# A minibinder against a bacterial NUDIX hydrolase

A helical tryptophan is the landmark of this site on a bacterial NUDIX hydrolase. Around it lie charged helix residues, strands, and loops that mix acidic and hydrophobic side chains.

Target sequence: MSIRSAVLIEQSGVIPYRIQDGQIEVMLITSSASKRWVIPKGLIEPDMTPQDSAAKEAWEEAGLLGKVFPDLLGTYEYQKSGCTWLVGVFLLQVEAVLEIWPEASKRKRQWVSIPKSIKRVNEPELKLILADLPNRFW

Starting 80-residue minibinder: QKSSISLETAILALDFMYREYLKNGKNKKLREIFIKEIKKNGPDLSFDPDEAWDEFDKWAKENGGKITYDAVAEIIEKLQ

Predicted complex (target, then binder):
């Protein structure tokens, strides 16, 4: 069985959000090499829940701390180096934005509106999850 | 600092930072950077994060140079 040649490995990530002047903003970051805009995400650590693992990625990659909601918002897939990765997506209510964090020199971060976030990310299912955010938590 | 940061977020923040500190060989400069950042932009704590850090060091020394999330949480709750 090598038709896809990929190993599907479970990852988790968060959509970080804040309410700014009555509007939802989400934070996207760049992938380190390609300048693609993504959410914070990574492999689920063996000793962590998917939610806590995604919270750790948000701190490491984006310098964000906050409350991760336990509900799975959805999943999306992305391709990297011939592999298909499945990402479980959670919501992070941002409580602090740090100025010093592990990957600050490797990544850009930017608050954007939901419509802009949909335009910037590549993955169809992630676009759908972003589009549904206003309906989930107000 | 914002006083609305939850206790759970404070525990996670200190756990994440202490683990990164351990991963980097207990770099003294990294400790100073993280403690300054917590005081400036992090959770509003009722205790001195330096004191928590000293307690983490004691626990890790007694436990093979590692620390668990539960130990971090327990220490922070005791310092409240």

Every structure and outcome here is computed, and none has been measured. Each design adds binder substitutions to the template, the best design so far, and they carry forward only if that design becomes the new template.

## The N-terminal loop and the faces around target Trp59

Binder Ser4, in a loop, grazes target Glu95. Would the p.Ser4Thr design bind better or worse than the template?

Prediction: Far worse. No reliable pose emerges, and the contacts do not explain why one methyl group costs so much.

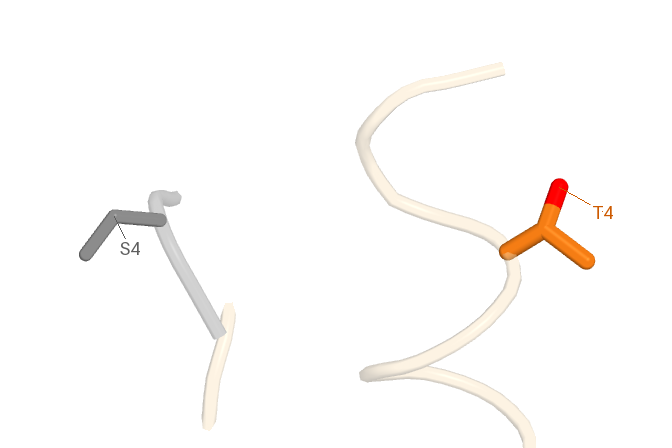
The p.Ser4Thr design is laid onto the template's pose, old side chain gray and new orange, with no target residue (otherwise blue) near enough to draw. Throughout, dashed lines are the polar contacts of just the one model drawn; the description keeps to bonds found in a majority of the models.

Binder Phe34, in helix 2, rests against target Trp59. What consequence does p.Phe34Tyr have for binding?

Prediction: Binding becomes stronger, and this design becomes the template. Tyr34 keeps the Trp59 contact, while binder Phe16 and Arg19 now reach target Met48. Tyrosine plausibly preserves aromatic packing while offering a more polar edge.

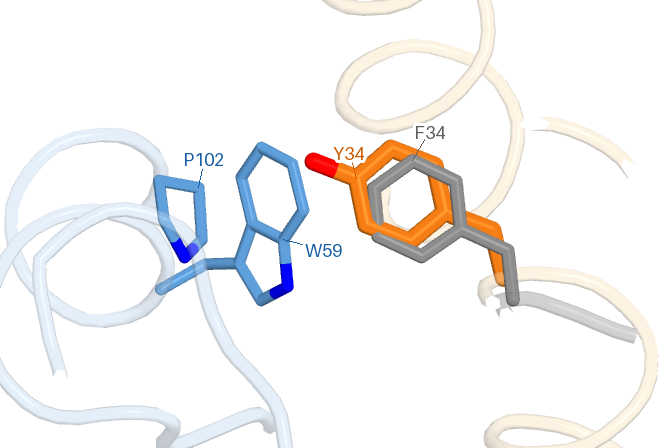
The p.Phe34Tyr substitution is shown with target Trp59 and Pro102.

Binder Ala13, in helix 1, touches target Leu65, and Tyr34 meets target Trp59. How does p.Ala13Val + p.Tyr34Thr affect recognition?

Prediction: Recognition suffers greatly. In a shifted pose, Val13 still meets Leu65, but Thr34 only brushes target Trp59 and Leu98. Losing the ring, crowding position 13, or both could be responsible.

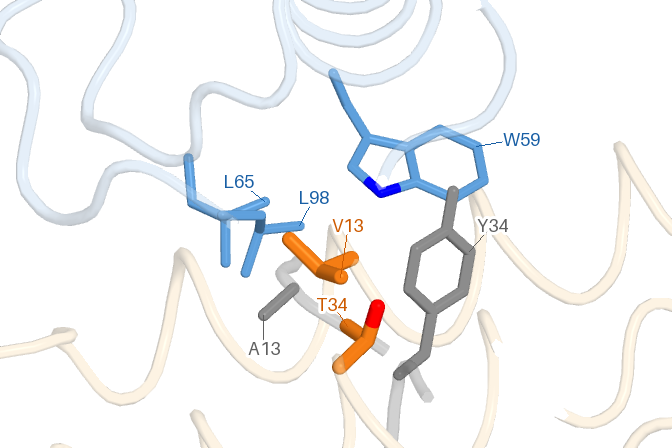
The p.Ala13Val + p.Tyr34Thr pair appears with target Trp59, Leu65 and Leu98, the template laid onto the new pose.

Binder Thr9, in helix 1, lies against target Leu65 and Gly66 and hydrogen-bonds to target Glu95. Does p.Thr9Trp make the binder stickier?

Prediction: No, far less sticky. Trp9 contacts target Ala55, Leu65 and Gly66 and bonds to the Gly66 backbone, but the Glu95 bond is gone. The pose shifts and binder Ala13 leaves Leu65, suggesting that the ring is too bulky.

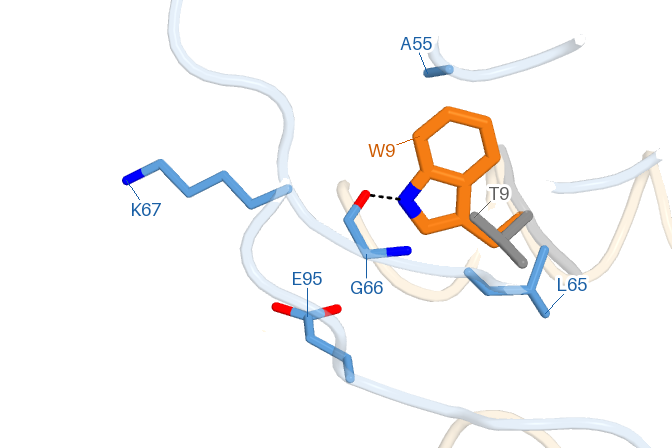
The p.Thr9Trp substitution appears with target Ala55, Leu65, Gly66 and Glu95, the template laid onto the new pose.

Binder Met17, in helix 1, leans on target Trp59. Is p.Met17Leu likely to hurt the interaction?

Prediction: Yes, it likely hurts. Leu17 still touches Trp59, although the binder loses contact with target Met48 and its Arg19 salt bridge to target Asp47. Branched leucine may fit beside the indole less well than flexible methionine.

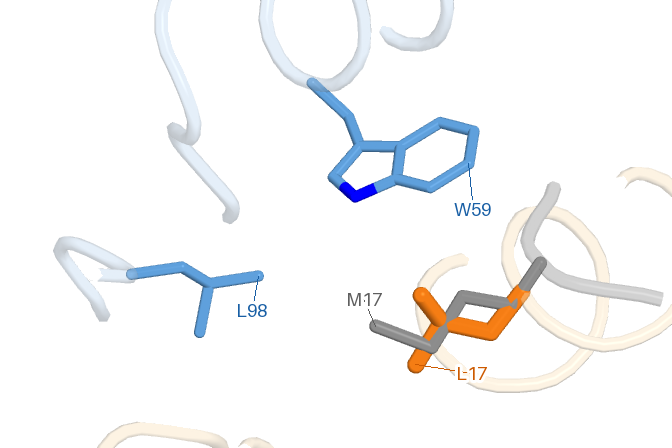
The p.Met17Leu substitution is shown with target Trp59 and Leu98.

## The target's loops and strands

Binder Ile33, in helix 2, contacts target Ile100. Would p.Ile33Lys bind better or worse than the template?

Prediction: Neither; about the same, so the template stays. Lys33 still meets Ile100, probably through its hydrocarbon stem. The contacts with target Met48 and Asp47 vanish here too, so their loss alone seems to cost little.

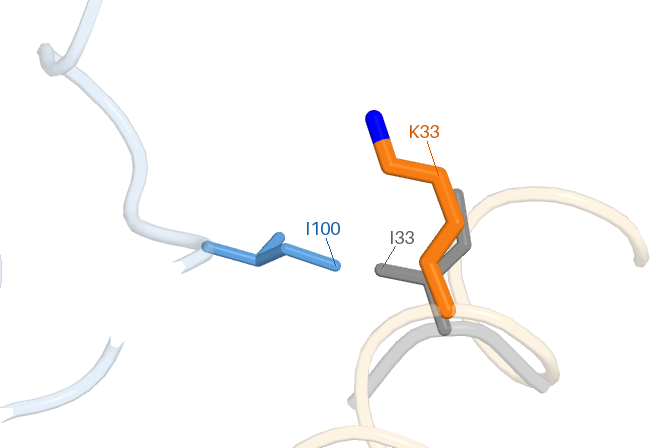
The p.Ile33Lys substitution is shown with target Ile100.

Binder Arg19, in helix 1, pairs with target Asp47 and touches Met48, while binder Tyr34 meets target Trp59. What consequence does p.Arg19Asn + p.Tyr34Glu have for binding?

Prediction: Binding becomes much weaker. The binder adopts a different pose, with Asn19 lacking a stable partner and Glu34 touching target Ile100. Trading a ring for a carboxylate and removing a positive charge may both suit this acidic site poorly.

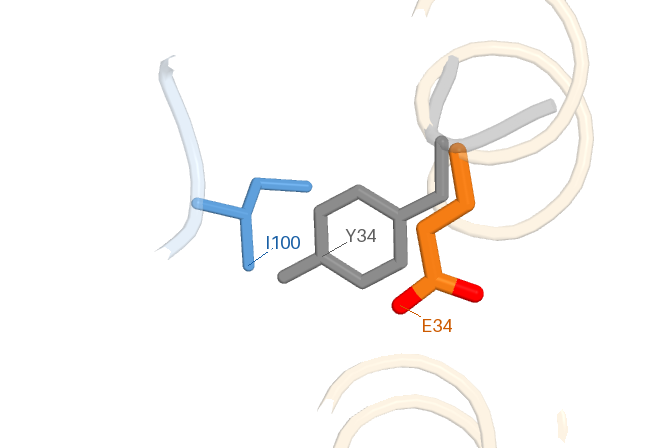
The p.Tyr34Glu substitution appears with target Ile100, the template laid onto the new pose.

Binder Thr9 engages target Leu65, Gly66 and Glu95, while binder Gly42, in a loop, skims target Ala96 and Leu98. What does p.Thr9Ile + p.Gly42Ile do to recognition?

Prediction: Recognition suffers greatly. The binder slides, placing Ile9 against target Ala55, Lys56 and Trp59, and Ile42 against Leu65. The lost hydroxyl or a stiffer, bulkier loop could each contribute.

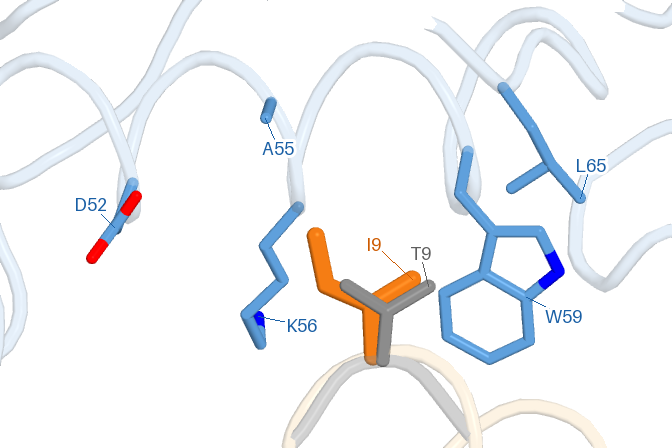
The p.Thr9Ile substitution appears with target Ala55, Lys56 and Trp59, the template laid onto the new pose.

Binder Glu37, in helix 2, lies along target Leu98, Glu99 and Ile100, hydrogen-bonding to the backbone of the latter two. Does p.Glu37His make the binder stickier?

Prediction: No, far less sticky. The binder has no dependable placement. A carboxylate can accept bonds from neighbouring backbone amides, an arrangement histidine probably cannot reproduce.

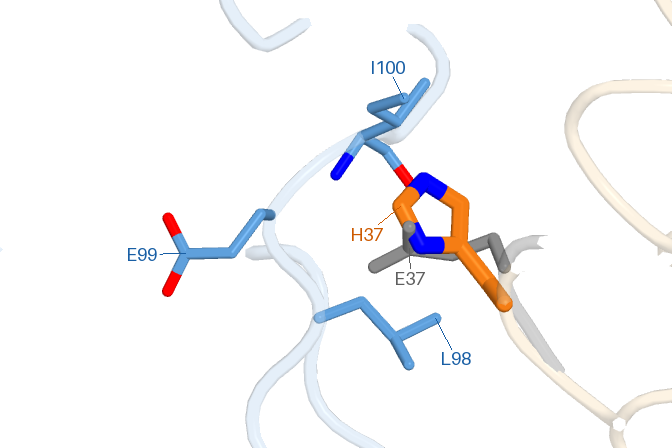
The p.Glu37His design is laid onto the template's pose beside target Leu98, Glu99 and Ile100.

Binder Thr9 sits on target Leu65 and Gly66 and bonds to Glu95. Is p.Thr9Tyr likely to hurt the interaction?

Prediction: Yes, severely. No convincing complex forms. Tyrosine retains a hydroxyl, but its ring presumably carries that group too far out and crowds the strand.

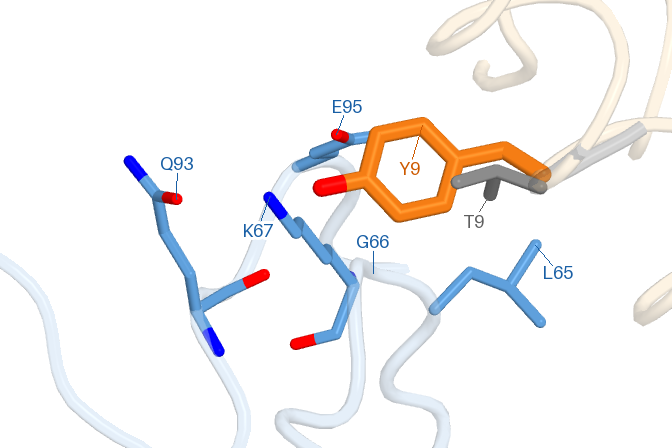
The p.Thr9Tyr design is laid onto the template's pose beside target Leu65, Gly66 and Glu95.

Given those same Thr9 contacts with target Leu65, Gly66 and Glu95, would p.Thr9His bind better or worse than the template?

Prediction: Worse. His9 stays on Leu65 and Gly66 and bonds to the Gly66 backbone, but gives up Glu95. Its smaller ring may explain why the penalty is milder than for tryptophan or tyrosine.

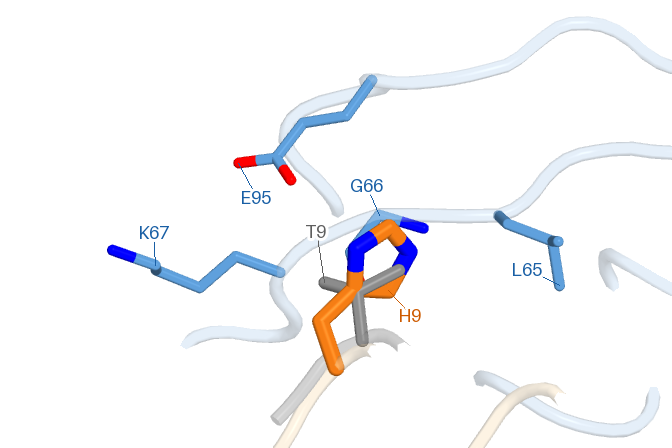
The p.Thr9His substitution is shown with target Leu65, Gly66, Lys67 and Glu95.

## Around target Leu65 and Leu98

Binder Ala13 touches target Leu65, and binder Glu20, also in helix 1, rests on target Trp59 near Glu60. What consequence does p.Ala13Leu + p.Glu20Met have for binding?

Prediction: Binding becomes much weaker. The pose is too uncertain to assign contacts. Crowding at position 13 may outweigh any relief of charge repulsion, though this pair cannot separate the effects.

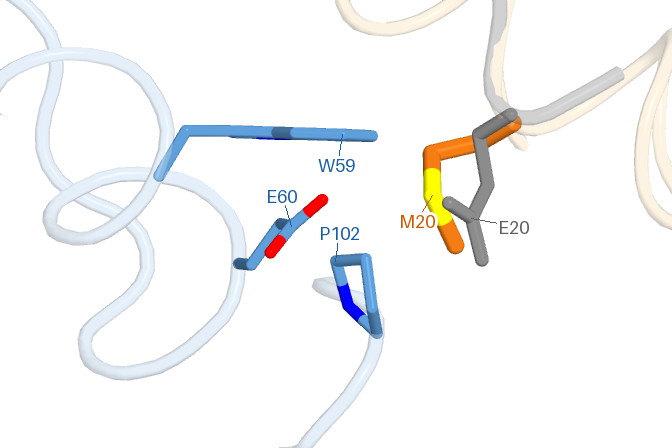
The p.Glu20Met substitution is laid onto the template's pose beside target Trp59, Glu60 and Pro102.

With binder Ala13 resting on target Leu65, how does p.Ala13Leu alone affect recognition?

Prediction: Recognition suffers greatly, so this substitution could account for the preceding result. Leu13 still touches Leu65, and the contacts reveal no clear cause. Alanine's small size may let the helix sit closer.

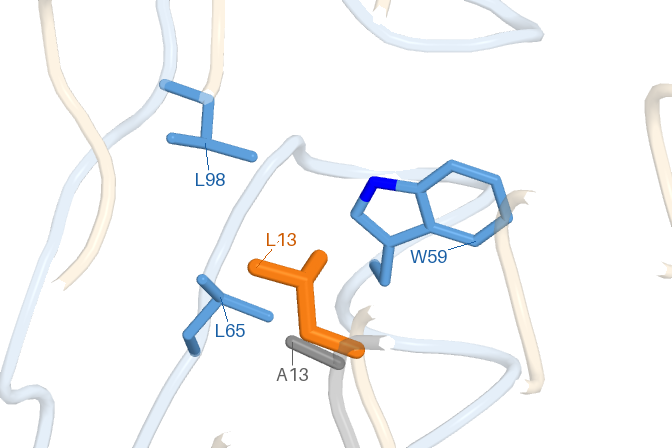
The p.Ala13Leu substitution is shown with target Trp59, Leu65 and Leu98.

Binder Glu37 bonds to the backbone of target Glu99 and Ile100, and binder Pro43, in a loop, grazes target Leu65. Does p.Glu37Leu + p.Pro43Met make the binder stickier?

Prediction: No, far less sticky. No trustworthy pose results. Leucine's side chain cannot make those hydrogen bonds, and replacing proline may also loosen the loop.

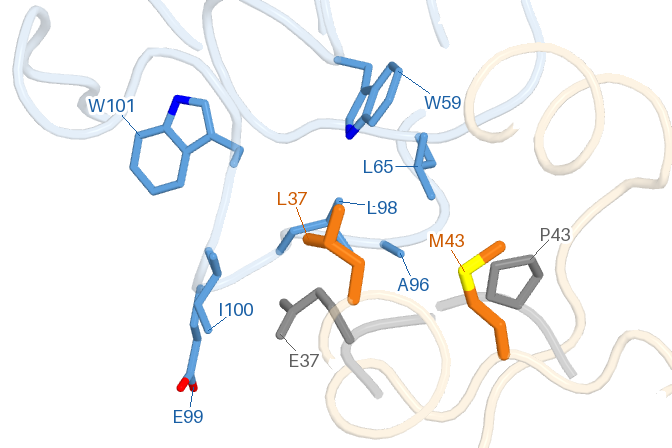
The p.Glu37Leu + p.Pro43Met pair is shown with target Leu65, Leu98, Glu99 and Ile100.

Binder Ala13 meets target Leu65, while binder Glu37 holds the target loop from Leu98 to Ile100. Is p.Ala13Leu + p.Glu37Trp likely to hurt the interaction?

Prediction: Yes, severely. The pose shifts, taking Leu13 to target Met48 and Lys56, and Trp37 to target Leu65 and Gly66, with a bond to the Gly66 backbone. Since p.Ala13Leu is costly alone, tryptophan's share is unclear.

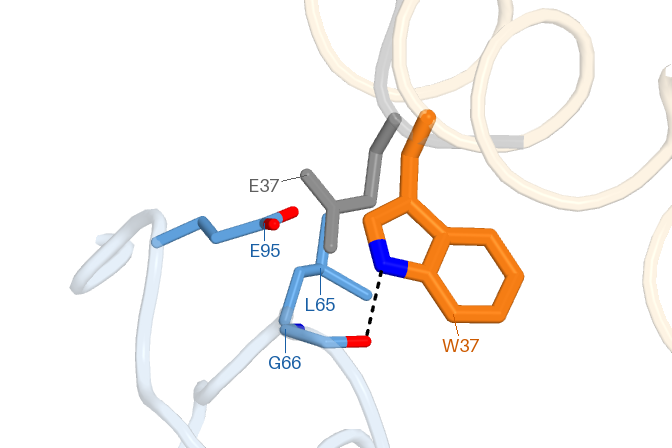
The p.Glu37Trp substitution appears with target Leu65, Gly66 and Glu95, the template laid onto the new pose.

## The target's helix and neighbouring loops

Binder Met17 lies against target Trp59. Would p.Met17Trp bind better or worse than the template?

Prediction: Far worse. Trp17 reaches target Leu65 and Leu98 as well as Trp59, but wider contact need not mean better fit. Together with the leucine result, this suggests a space suited to a slender, flexible chain.

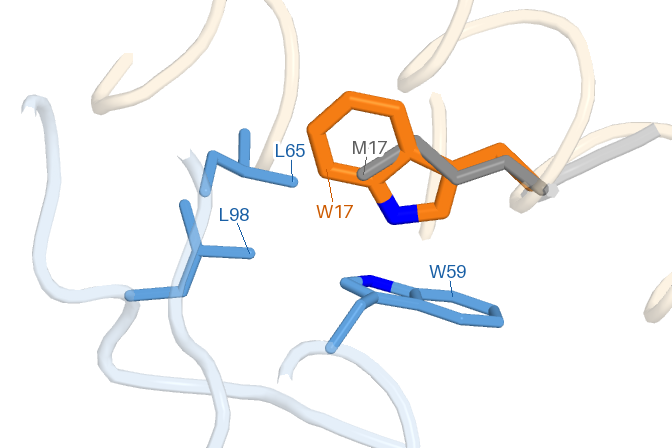
The p.Met17Trp substitution is shown with target Trp59, Leu65 and Leu98.

Binder Glu20 touches target Trp59 close to the similarly charged Glu60, and binder Ile33 touches target Ile100. What consequence does p.Glu20Tyr + p.Ile33Leu have for binding?

Prediction: Binding becomes much stronger, and both substitutions enter the template. Tyr20 contacts target Trp59, Glu60 and Pro102, Leu33 keeps Ile100, and binder Ser6 gains a hydrogen bond to target Glu95. Replacing repulsion with aromatic packing is a plausible cause, although neither substitution is tested alone.

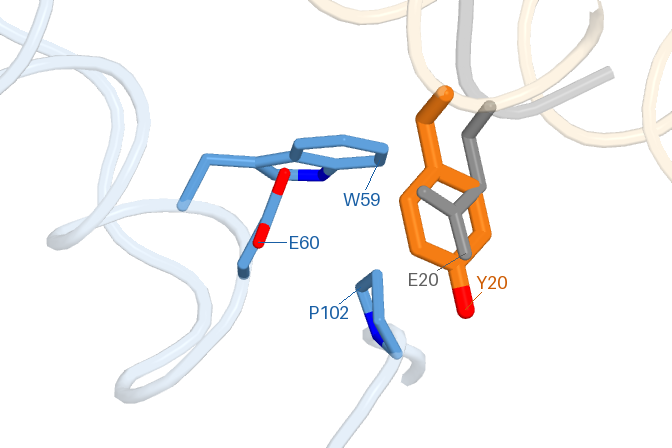
The p.Glu20Tyr substitution is shown with target Trp59, Glu60 and Pro102.

Binder Asp15, in helix 1, makes glancing contact with target Met48. How does p.Asp15Phe affect recognition?

Prediction: Recognition improves, and this design becomes the template. Phe15 settles against Met48, and binder Arg19 gains a salt bridge to target Glu45. The ring probably suits methionine, and removing a negative charge near this acidic loop may also help.

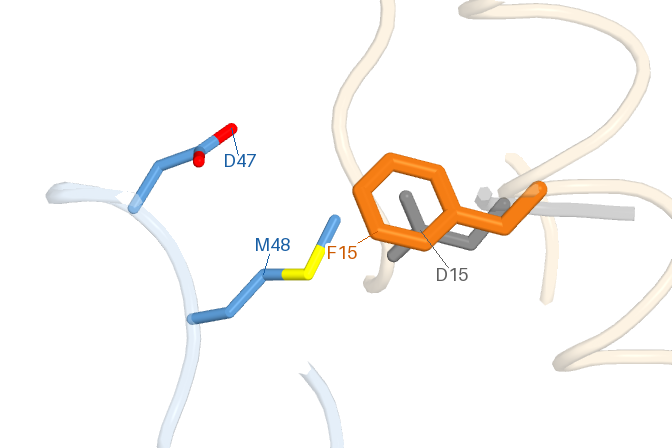
The p.Asp15Phe substitution is shown with target Asp47 and Met48.

## The whole interface

The best design carries p.Asp15Phe + p.Glu20Tyr + p.Ile33Leu + p.Phe34Tyr. Its interface is modelled with confidence, and it is predicted to bind far better than the starting design.

Final sequence: QKSSISLETAILALFFMYRYYLKNGKNKKLRELYIKEIKKNGPDLSFDPDEAWDEFDKWAKENGGKITYDAVAEIIEKLQ

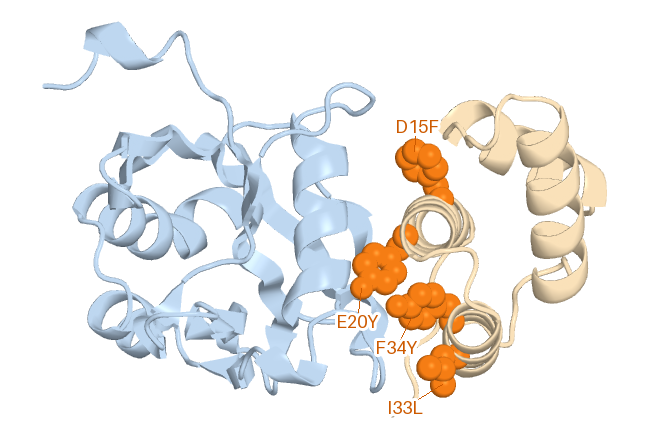
The final complex shows the target in pale blue and the binder in pale orange, with side chains that differ from the start as orange spheres.

The predictions favor a binder that surrounds target Trp59 with aromatic rings at positions 16, 20 and 34 and a flexible methionine at 17. Against the target's strands they favor small residues: alanine at 13 on Leu65, and threonine at 9, which hydrogen-bonds to Glu95 and the Gly66 backbone.

At the target's loops, they favor binder Glu37 for bonding to the backbone around Glu99, binder Phe15 for covering Met48, and binder Arg19 facing Glu45 and Asp47, though the arginine's own contribution is uncertain. Position 33 appears more tolerant, with isoleucine, leucine and lysine all reaching target Ile100.

They disfavor larger side chains at binder positions 9 and 13, branching or bulk at 17, and threonine at 4. Designs that lose the ring at 34 or the carboxylate at 37 also fare poorly, and acidic residues at 15 and 20, near the target's own negative charges, seem best avoided.